The target is a hexosyltransferase from Crustacea, possibly a single domain of it: MEVRVLCWVMTQPKNHESKARHIKATWGRRCNILLFMSSVNDSSLPAIALPVGEGREHLWEKTREAFRYIYQRHFQDADWFFKADDDT

The starting antibody Fv, with each chain numbered sequentially: VH: QVQLQQSGPGLVKPSQTLSLTCGISGDSINKIHTFWNWLRQSPSRGLEWLGRTPYFGGFDNDYAVSMKSRITINPDTSRNQFSLQLNSVTPEDTAVYYCARVAASKRRGRRRRAVVWGRGTLVTVSS VL: QSVLTQPPSASGTPGQRVTISCSGSSSNIGTYYVNWYQQVPGKPPKLLIYYNNNRPSGVSDRFSGSKSGTSASLAISGLQSEDEADYYCEAKDASNLEQVFGGGTKLTVL

Structure prediction before any mutation:
């Protein structure tokens, strides 16, 4: 049985074209499903617009909403769920 | 073991609202890792997924893009059922409508999927 | 038009092996699991294969599933008359996370 990995990466709009694209082109290729958690949608990544603002003061709320999105919509899609930031 | 009982009118006039109900026996609607779905089947379009409500209340429903403007799925935990409302129907909405339970579980480290379908309800949209 | 493509019909004689293909794209089969359903006329569909290649309890080991790239295949070995039915593939699609289906394959046992 194939072990499937979903990677969810915290990012923000200003980092979509730099850091997120880089991850997608590099280690993100090892993920069976790669999702970027952001405040603006971008189907080419893909990036998911969460209902939270950007900035350090919203980081906990953004992480909670990202987890909620992943659990609700992707629980059945993978065996392992790997969280990362766009600068790691 | 788990059974789904569909009910609702089989004839609906164009421009009106199609309403169906799916009752659940042998399980609770408020069950972890479970999605409650509506689908339909017609000769011209085959099987189509319409939408789902999650295992817990409080999460957003998911609807097919083609249906988002007209569809509502309502869970009712007190009656252990969930409903479909499809507004502004046309003859193209004529189909057999199904409710379905999709559940994920894990046994001995293996991920499992269980699917139970209702019997189907033919809904004809005609003057 | 169905999002996933299946041949509209397939046939075989008792004892033979039959395969039914399901073609999709990188946004569905290429990314997400494939499930298969069997539908006997007059009845609702029944889950036959889930997560590409797993059989639910009570489904014969004559049924097997596989997936490669953006395509999936259902194989039925030791064909029997009761296998005569419609077969559908299904997967999640990355666009709006919808469930998408193949158009179905009517299997005839000669």

All structures and outcomes here are predictions, and none has been tested by experiment.

Q: What does heavy T34V + light L97D do to the starting design?

A: Predicted binding is reduced, so the starting design remains the current lead. Light Leu97 rests against target Arg73 and His74, whereas Asp97 forms only a salt bridge with Arg73. Heavy Val34 grazes target Gln76, where Thr34 has no steady partner. The new charge pair may not repay the lost packing, though either mutation could be responsible.

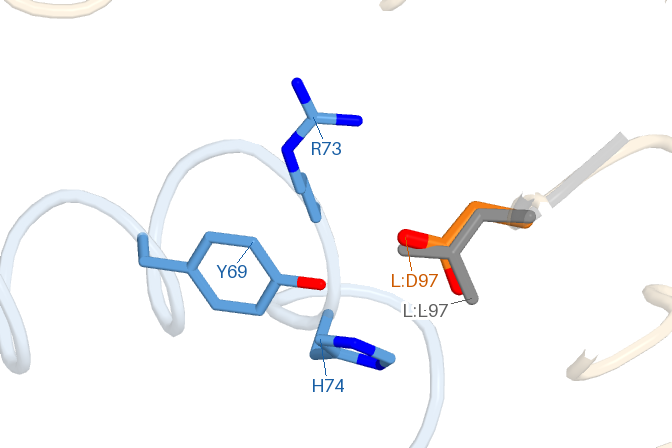
Light L97D, with the old side chain gray, the new one orange, and target Tyr69, Arg73 and His74 blue. In every panel, a dashed line is a polar contact in that particular model; the discussion ignores those that don't recur across predictions.

Q: How does heavy G58R + light K92Y fare?

A: The modelled interface improves, and both mutations are kept. In CDR-H2, heavy Gly58 offers a backbone hydrogen bond to target Arg68. Arg58 instead lies along that residue, despite their like charges, and forms a salt bridge with target Glu65. Light Tyr92 gives up the lysine's bonds to target Asp77 and the Arg73 backbone to settle against His74. The pose also shifts, so the gain cannot be traced to one contact.

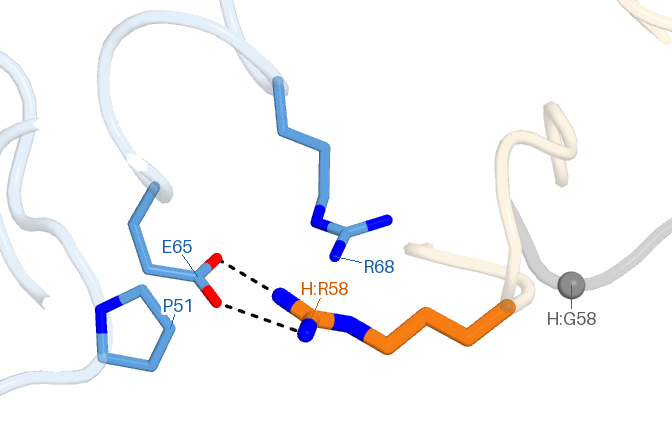
Heavy G58R with target Pro51, Glu65 and Arg68.

Q: What about heavy F56E + light Y32W?

A: Predicted binding is essentially unchanged, and the current lead stays. In CDR-L1, light Trp32 retains the tyrosine's contacts with target Ile33, His74 and Asp77, and its larger ring reaches Leu35. Heavy Glu56 only skims target Arg68, Tyr71 and Gln72, which Phe56 covers. A gain and a loss may be cancelling.

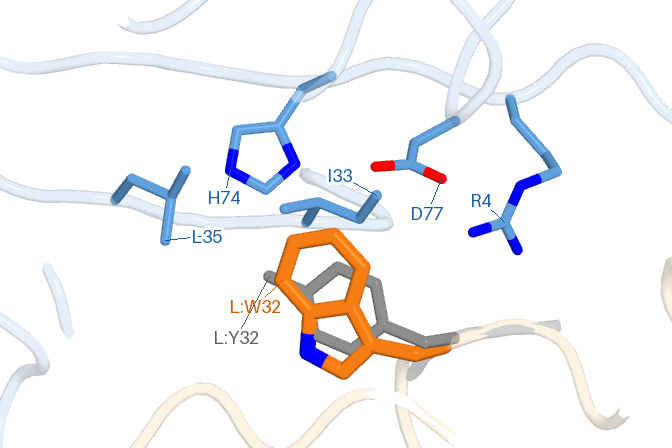
Light Y32W among target Ile33, Leu35, His74 and Asp77.

Q: What follows from heavy R111K + light Y32K?

A: This step is expected to hurt badly and is dropped. The variant cannot be placed reliably on the target. In the current lead, heavy Arg111 bonds to target Asp79 and the Gln76 backbone, while light Tyr32 lies against Ile33, His74 and Asp77. Lysine has neither arginine's branched bonding group nor tyrosine's ring, and either difference could matter.

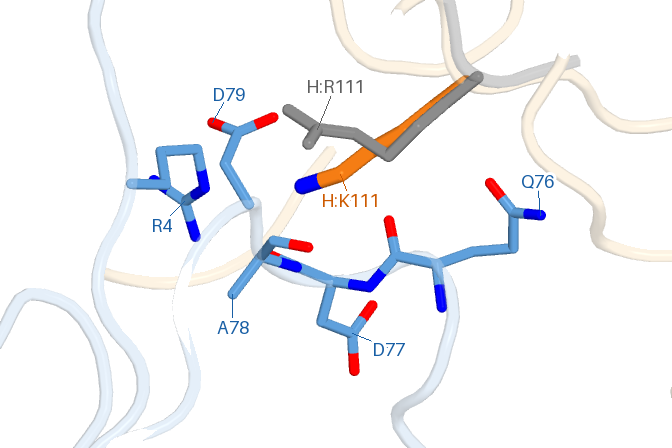
Heavy R111K laid onto the earlier design's pose, near target Arg4, Gln76 and Asp79.

Q: What is the effect of heavy F35N + light A94D?

A: The modelled interface holds about level, and neither mutation is kept. Heavy Phe35 leans on target Arg73, while Asn35 merely brushes Gln72. Light Asp94 meets target Pro46 more fully than alanine does, but light Tyr32 loses its packing with His74 and Asp77.

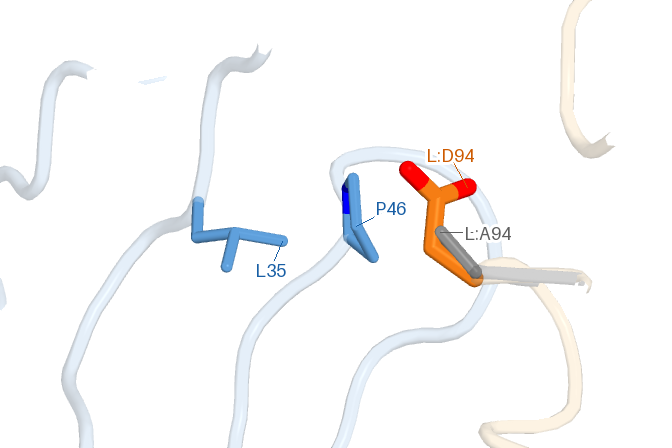
Light A94D beside target Leu35 and Pro46.

Q: And heavy N61S + light Y32V?

A: Predicted binding is reduced, so the pair is set aside. Light Val32 still meets target Ile33 but loses His74 and Asp77, probably because it is too short to span that patch. Heavy Ser61 also loses the asparagine's faint contact with target Arg73.

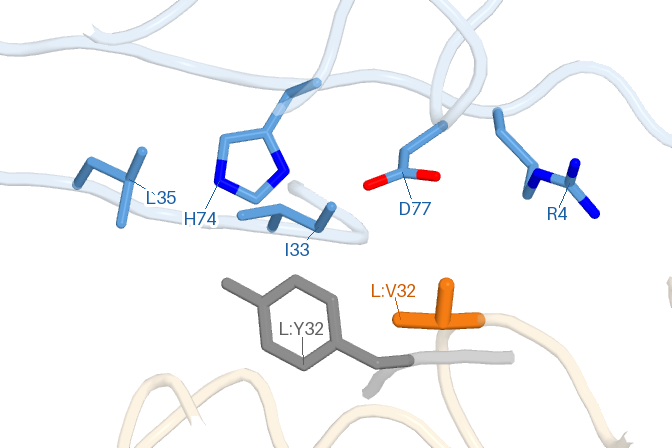
Light Y32V with target Ile33, Leu35, His74 and Asp77.

Q: What happens with heavy P54L + light Y32W?

A: Predicted binding is improved, making this the current lead. Light Trp32 again adds target Leu35, a hydrophobic partner suited to its broad ring. Heavy Leu54 loses the proline's backbone hydrogen bond to target Gln72 but extends its packing from Gln72 to Arg73. Elsewhere, heavy Ile32 gains contact with target Tyr71. Tryptophan brings no net gain alongside heavy F56E, so the accompanying mutation appears to matter.

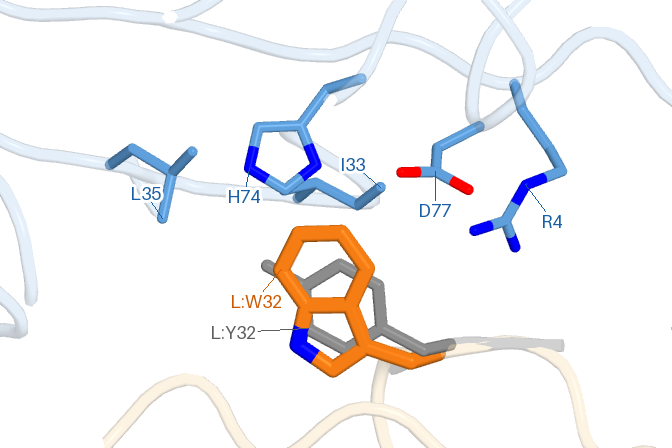
Light Y32W with target Arg4, Ile33, Leu35, His74 and Asp77.

Q: How does heavy F56S + S105N compare?

A: It is expected neither to help nor to hurt much, and is not adopted. Heavy Ser56 loses the ring's packing with target Arg68 and Tyr71 but retains Gln72 and the backbone hydrogen bond to Arg68. Heavy position 105 has no lasting target contact either way. The ring at heavy 56 thus seems dispensable.

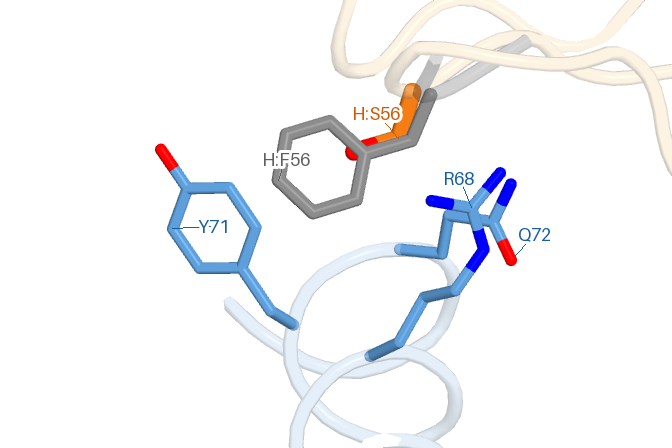
Heavy F56S beside target Arg68, Tyr71 and Gln72.

Q: What comes of heavy L54E + light Y92Q?

A: Predicted binding is sharply reduced, and the current lead stands. Heavy Leu54 normally covers target Gln72 and Arg73, and light Tyr92 meets His74. The polar replacements may supply less packing surface, but the variant's placement is too uncertain to show this.

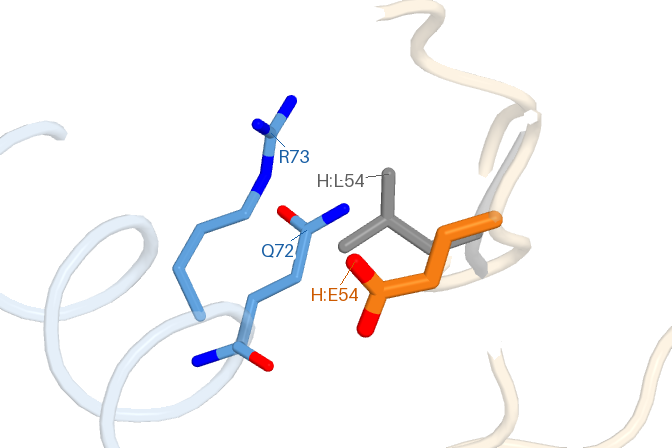
Heavy L54E with target Gln72 and Arg73.

Q: What does heavy A104F + light W32Y do?

A: The modelled interface deteriorates greatly, and the step is discarded. Heavy Ala104 sits against target Gln76, whereas Phe104 meets Tyr71 and Phe75. Light Tyr32 leaves the tryptophan's patch around target Ile33 for Tyr69, Gln72 and Arg73. That relocation suggests a wider rearrangement, perhaps to accommodate the bulk added to CDR-H3.

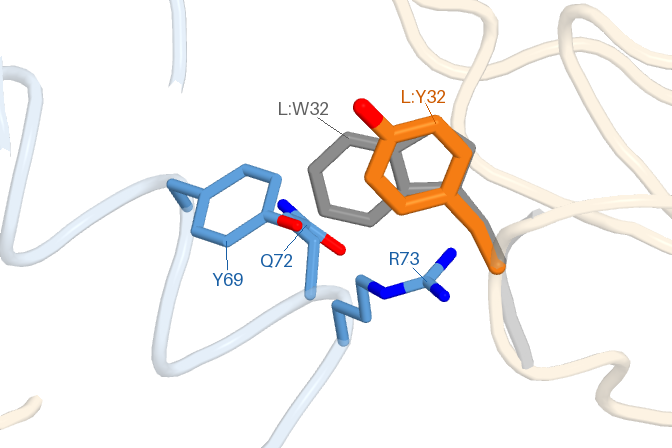
Light W32Y with the old binder laid onto the new pose, near target Tyr69, Gln72 and Arg73.

Q: How about heavy L54I + light T31F?

A: Predicted binding is much reduced, so neither is retained. Heavy Ile54 contacts target Gln72 and Arg73 as leucine does. Light Thr31 has a backbone hydrogen bond to target Arg4 and nestles against Ile33, while Phe31 only skirts these residues and Asn32. The ring may fit poorly, though isoleucine's different branching could also contribute.

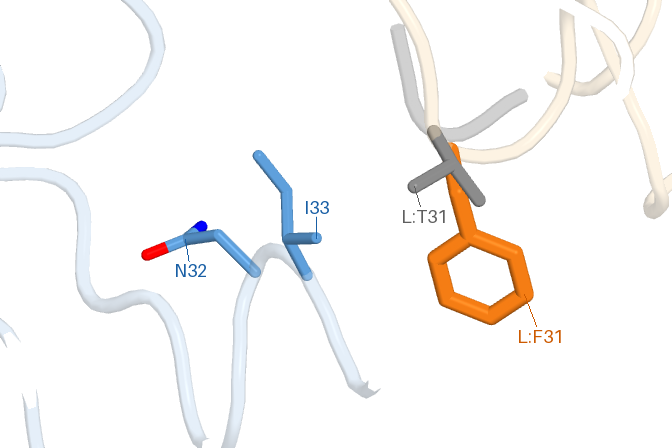
Light T31F near target Asn32 and Ile33.

Q: What is the result of heavy D60H + light Y33H?

A: The pair is expected to hurt considerably and is rejected. Heavy Asp60's salt bridge to target Arg68 disappears, as do light Tyr33's hydrogen bond to Arg4 and its packing with Arg4 and Asp77. The antibody adopts a different pose, with heavy His60 on target Phe82 and light His33 on Phe75. One or both original residues may help set its orientation.

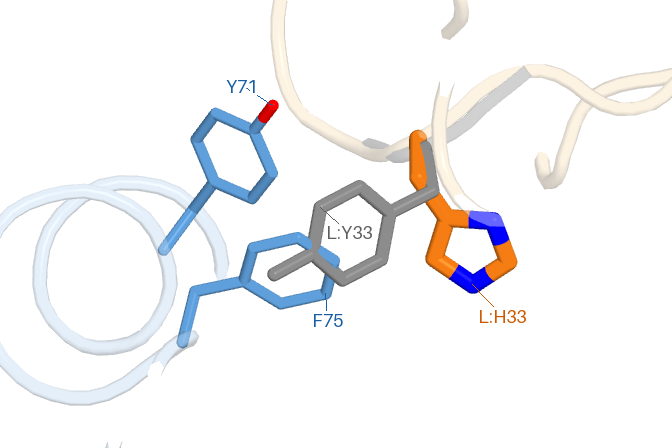
Light Y33H with the old binder laid onto the new pose, beside target Tyr71 and Phe75.

Q: How does heavy R52F + light Y33S turn out?

A: Predicted binding falls steeply, leaving the current lead in place. No dependable arrangement of the complex emerges. Replacing heavy Arg52 removes a positive charge near target Arg73, which might seem helpful, but light Ser33 lacks the ring that lies against target Arg4 and Asp77. That loss may outweigh any relief from repulsion.

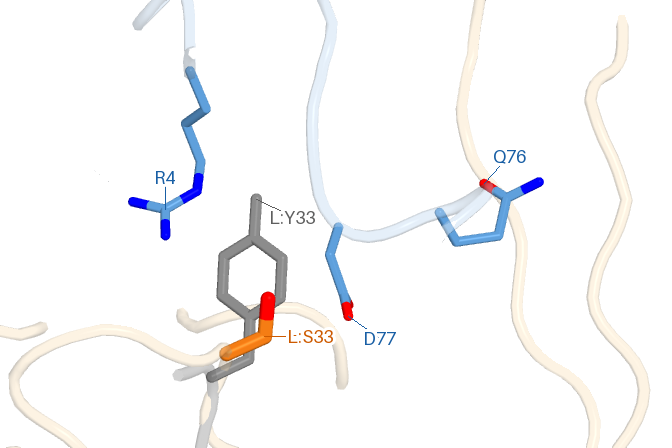
Light Y33S with target Arg4, Gln76 and Asp77.

Q: What about heavy L54Y + R58S?

A: The modelled interface deteriorates severely, and both are dropped. Heavy Tyr54 preserves the leucine's contacts and adds a hydrogen bond to target Arg73. Heavy Ser58, however, loses the arginine's salt bridge to target Glu65 and its packing with Arg68. This is a plausible cause, although the tyrosine's bulk cannot be ruled out.

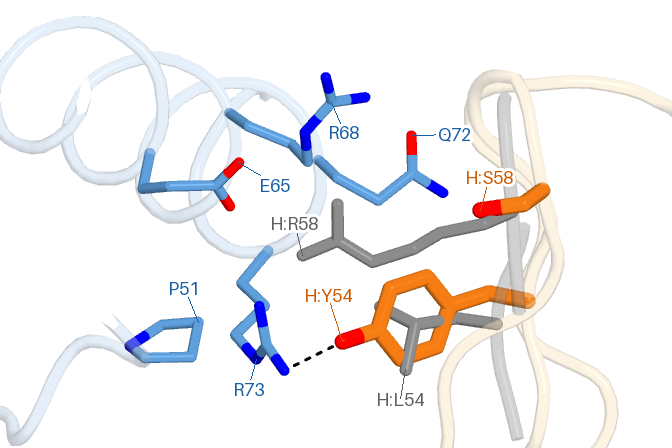
Heavy L54Y + R58S with target Glu65, Arg68, Gln72 and Arg73.

Q: What effect does heavy H33R + light S95T have?

A: Predicted binding is about the same, so the current lead continues. Heavy His33 bonds to the target Tyr71 backbone and lies against Tyr71, Gln72 and Phe75. Arg33 still hydrogen-bonds to Tyr71 and contacts Phe75, which may suffice. Light Thr95 meets target Ser43 more loosely than serine does.

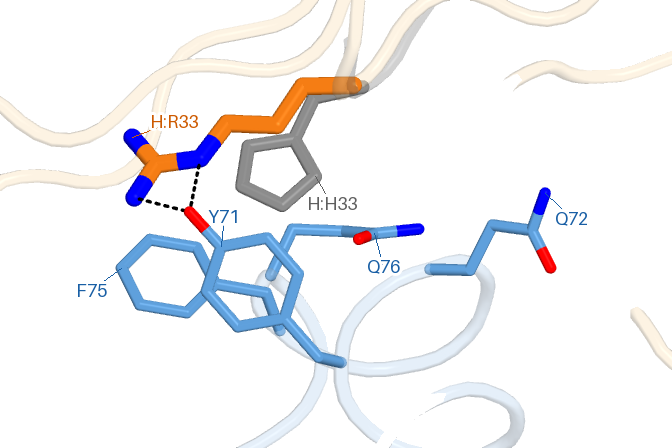
Heavy H33R among target Tyr71, Gln72, Phe75 and Gln76.

Q: And light T31R + W32Y?

A: This step is expected to hurt greatly and is not kept. Light Arg31 retains the backbone hydrogen bond to target Arg4 and adds one to the Asn32 backbone, but loses the threonine's packing with Ile33. Light Tyr32 holds target Ile33 and Asp77 while losing Leu35 and His74. The added bond apparently cannot make up for thinner coverage of this partly hydrophobic patch.

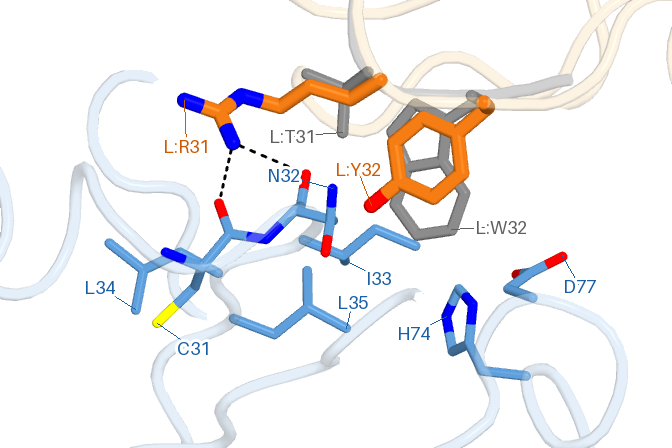
Light T31R + W32Y with target Asn32, Ile33, Leu35, His74 and Asp77.

Q: What happens with heavy K106L + light Y33E?

A: Predicted binding is heavily reduced, and the pair is discarded. The variant has no trustworthy placement. Leucine lacks the amino group with which heavy Lys106 bonds to the backbone of target Phe75 and Ala78. Light Glu33 could attract target Arg4, but it removes the tyrosine ring and may repel Asp77.

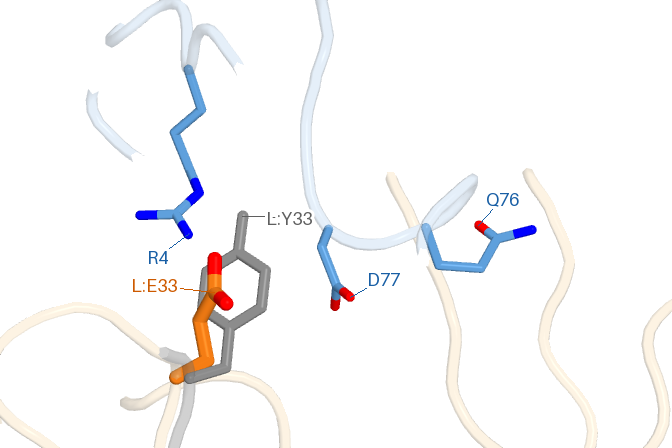
Light Y33E laid onto the earlier design's pose, near target Arg4, Gln76 and Asp77.

Q: How does heavy G57E + light A94S fare?

A: The modelled interface improves, and both mutations are carried forward. Heavy Gly57 has no steady partner, but Glu57 forms a salt bridge with target Arg64, and heavy Asp60 gains one with Arg73. Light Ser94 lightly brushes target Leu35 as well as the alanine's neighbour, Pro46. Charge pairing is the likelier explanation, though neither mutation is tested alone.

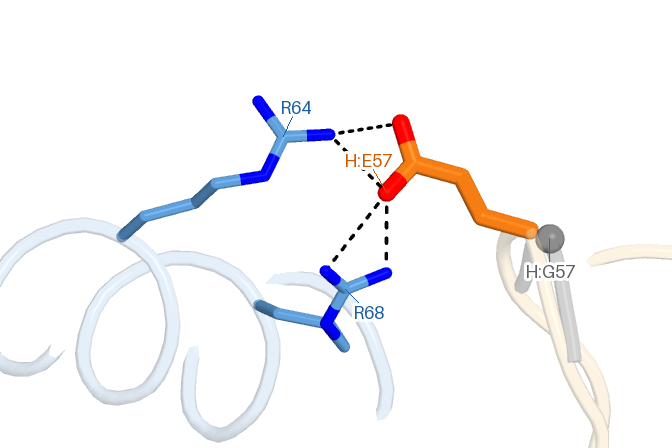
Heavy G57E beside target Arg64 and Arg68.

The best design overall carries heavy P54L + G57E + G58R and light Y32W + K92Y + A94S. Its interface is confidently modelled, and its predicted binding is greatly improved over the start.

Its sequence: VH: QVQLQQSGPGLVKPSQTLSLTCGISGDSINKIHTFWNWLRQSPSRGLEWLGRTLYFERFDNDYAVSMKSRITINPDTSRNQFSLQLNSVTPEDTAVYYCARVAASKRRGRRRRAVVWGRGTLVTVSS VL: QSVLTQPPSASGTPGQRVTISCSGSSSNIGTWYVNWYQQVPGKPPKLLIYYNNNRPSGVSDRFSGSKSGTSASLAISGLQSEDEADYYCEAYDSSNLEQVFGGGTKLTVL

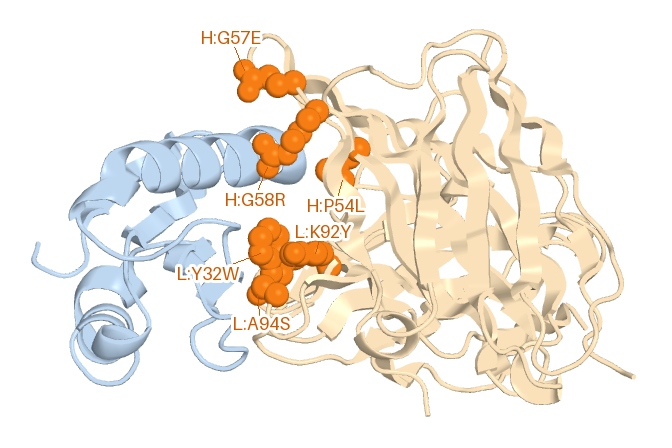
The whole final complex, with the target pale blue, the binder pale orange and the side chains that differ from the start as orange spheres.

Q: What does this target want from a binder?

A: Since the mutations come in pairs, preferences at single positions are inferences. Along the target helix from Arg64 to Arg73, the predictions favor matched charges: heavy Glu57 opposite Arg64, heavy Arg58 opposite Glu65, and heavy Asp60 and Asp62 near Arg73. Leucine at heavy 54 adds packing there, while heavy 33 and 56 appear more tolerant of change.

On the light chain they favor a compact threonine at 31 and aromatic side chains nearby: Trp32 across target Ile33, Leu35, His74 and Asp77, Tyr33 against Arg4 and Asp77, and Tyr92 against His74. In CDR-H3, they favor keeping heavy Ala104 small and retaining heavy Lys106 and Arg111 to bond with the target loop from Phe75 to Asp79.

The predictions argue against shrinking light 32, replacing light Tyr33, adding bulk at light 31 or heavy 104, and giving up broad packing for an isolated polar contact.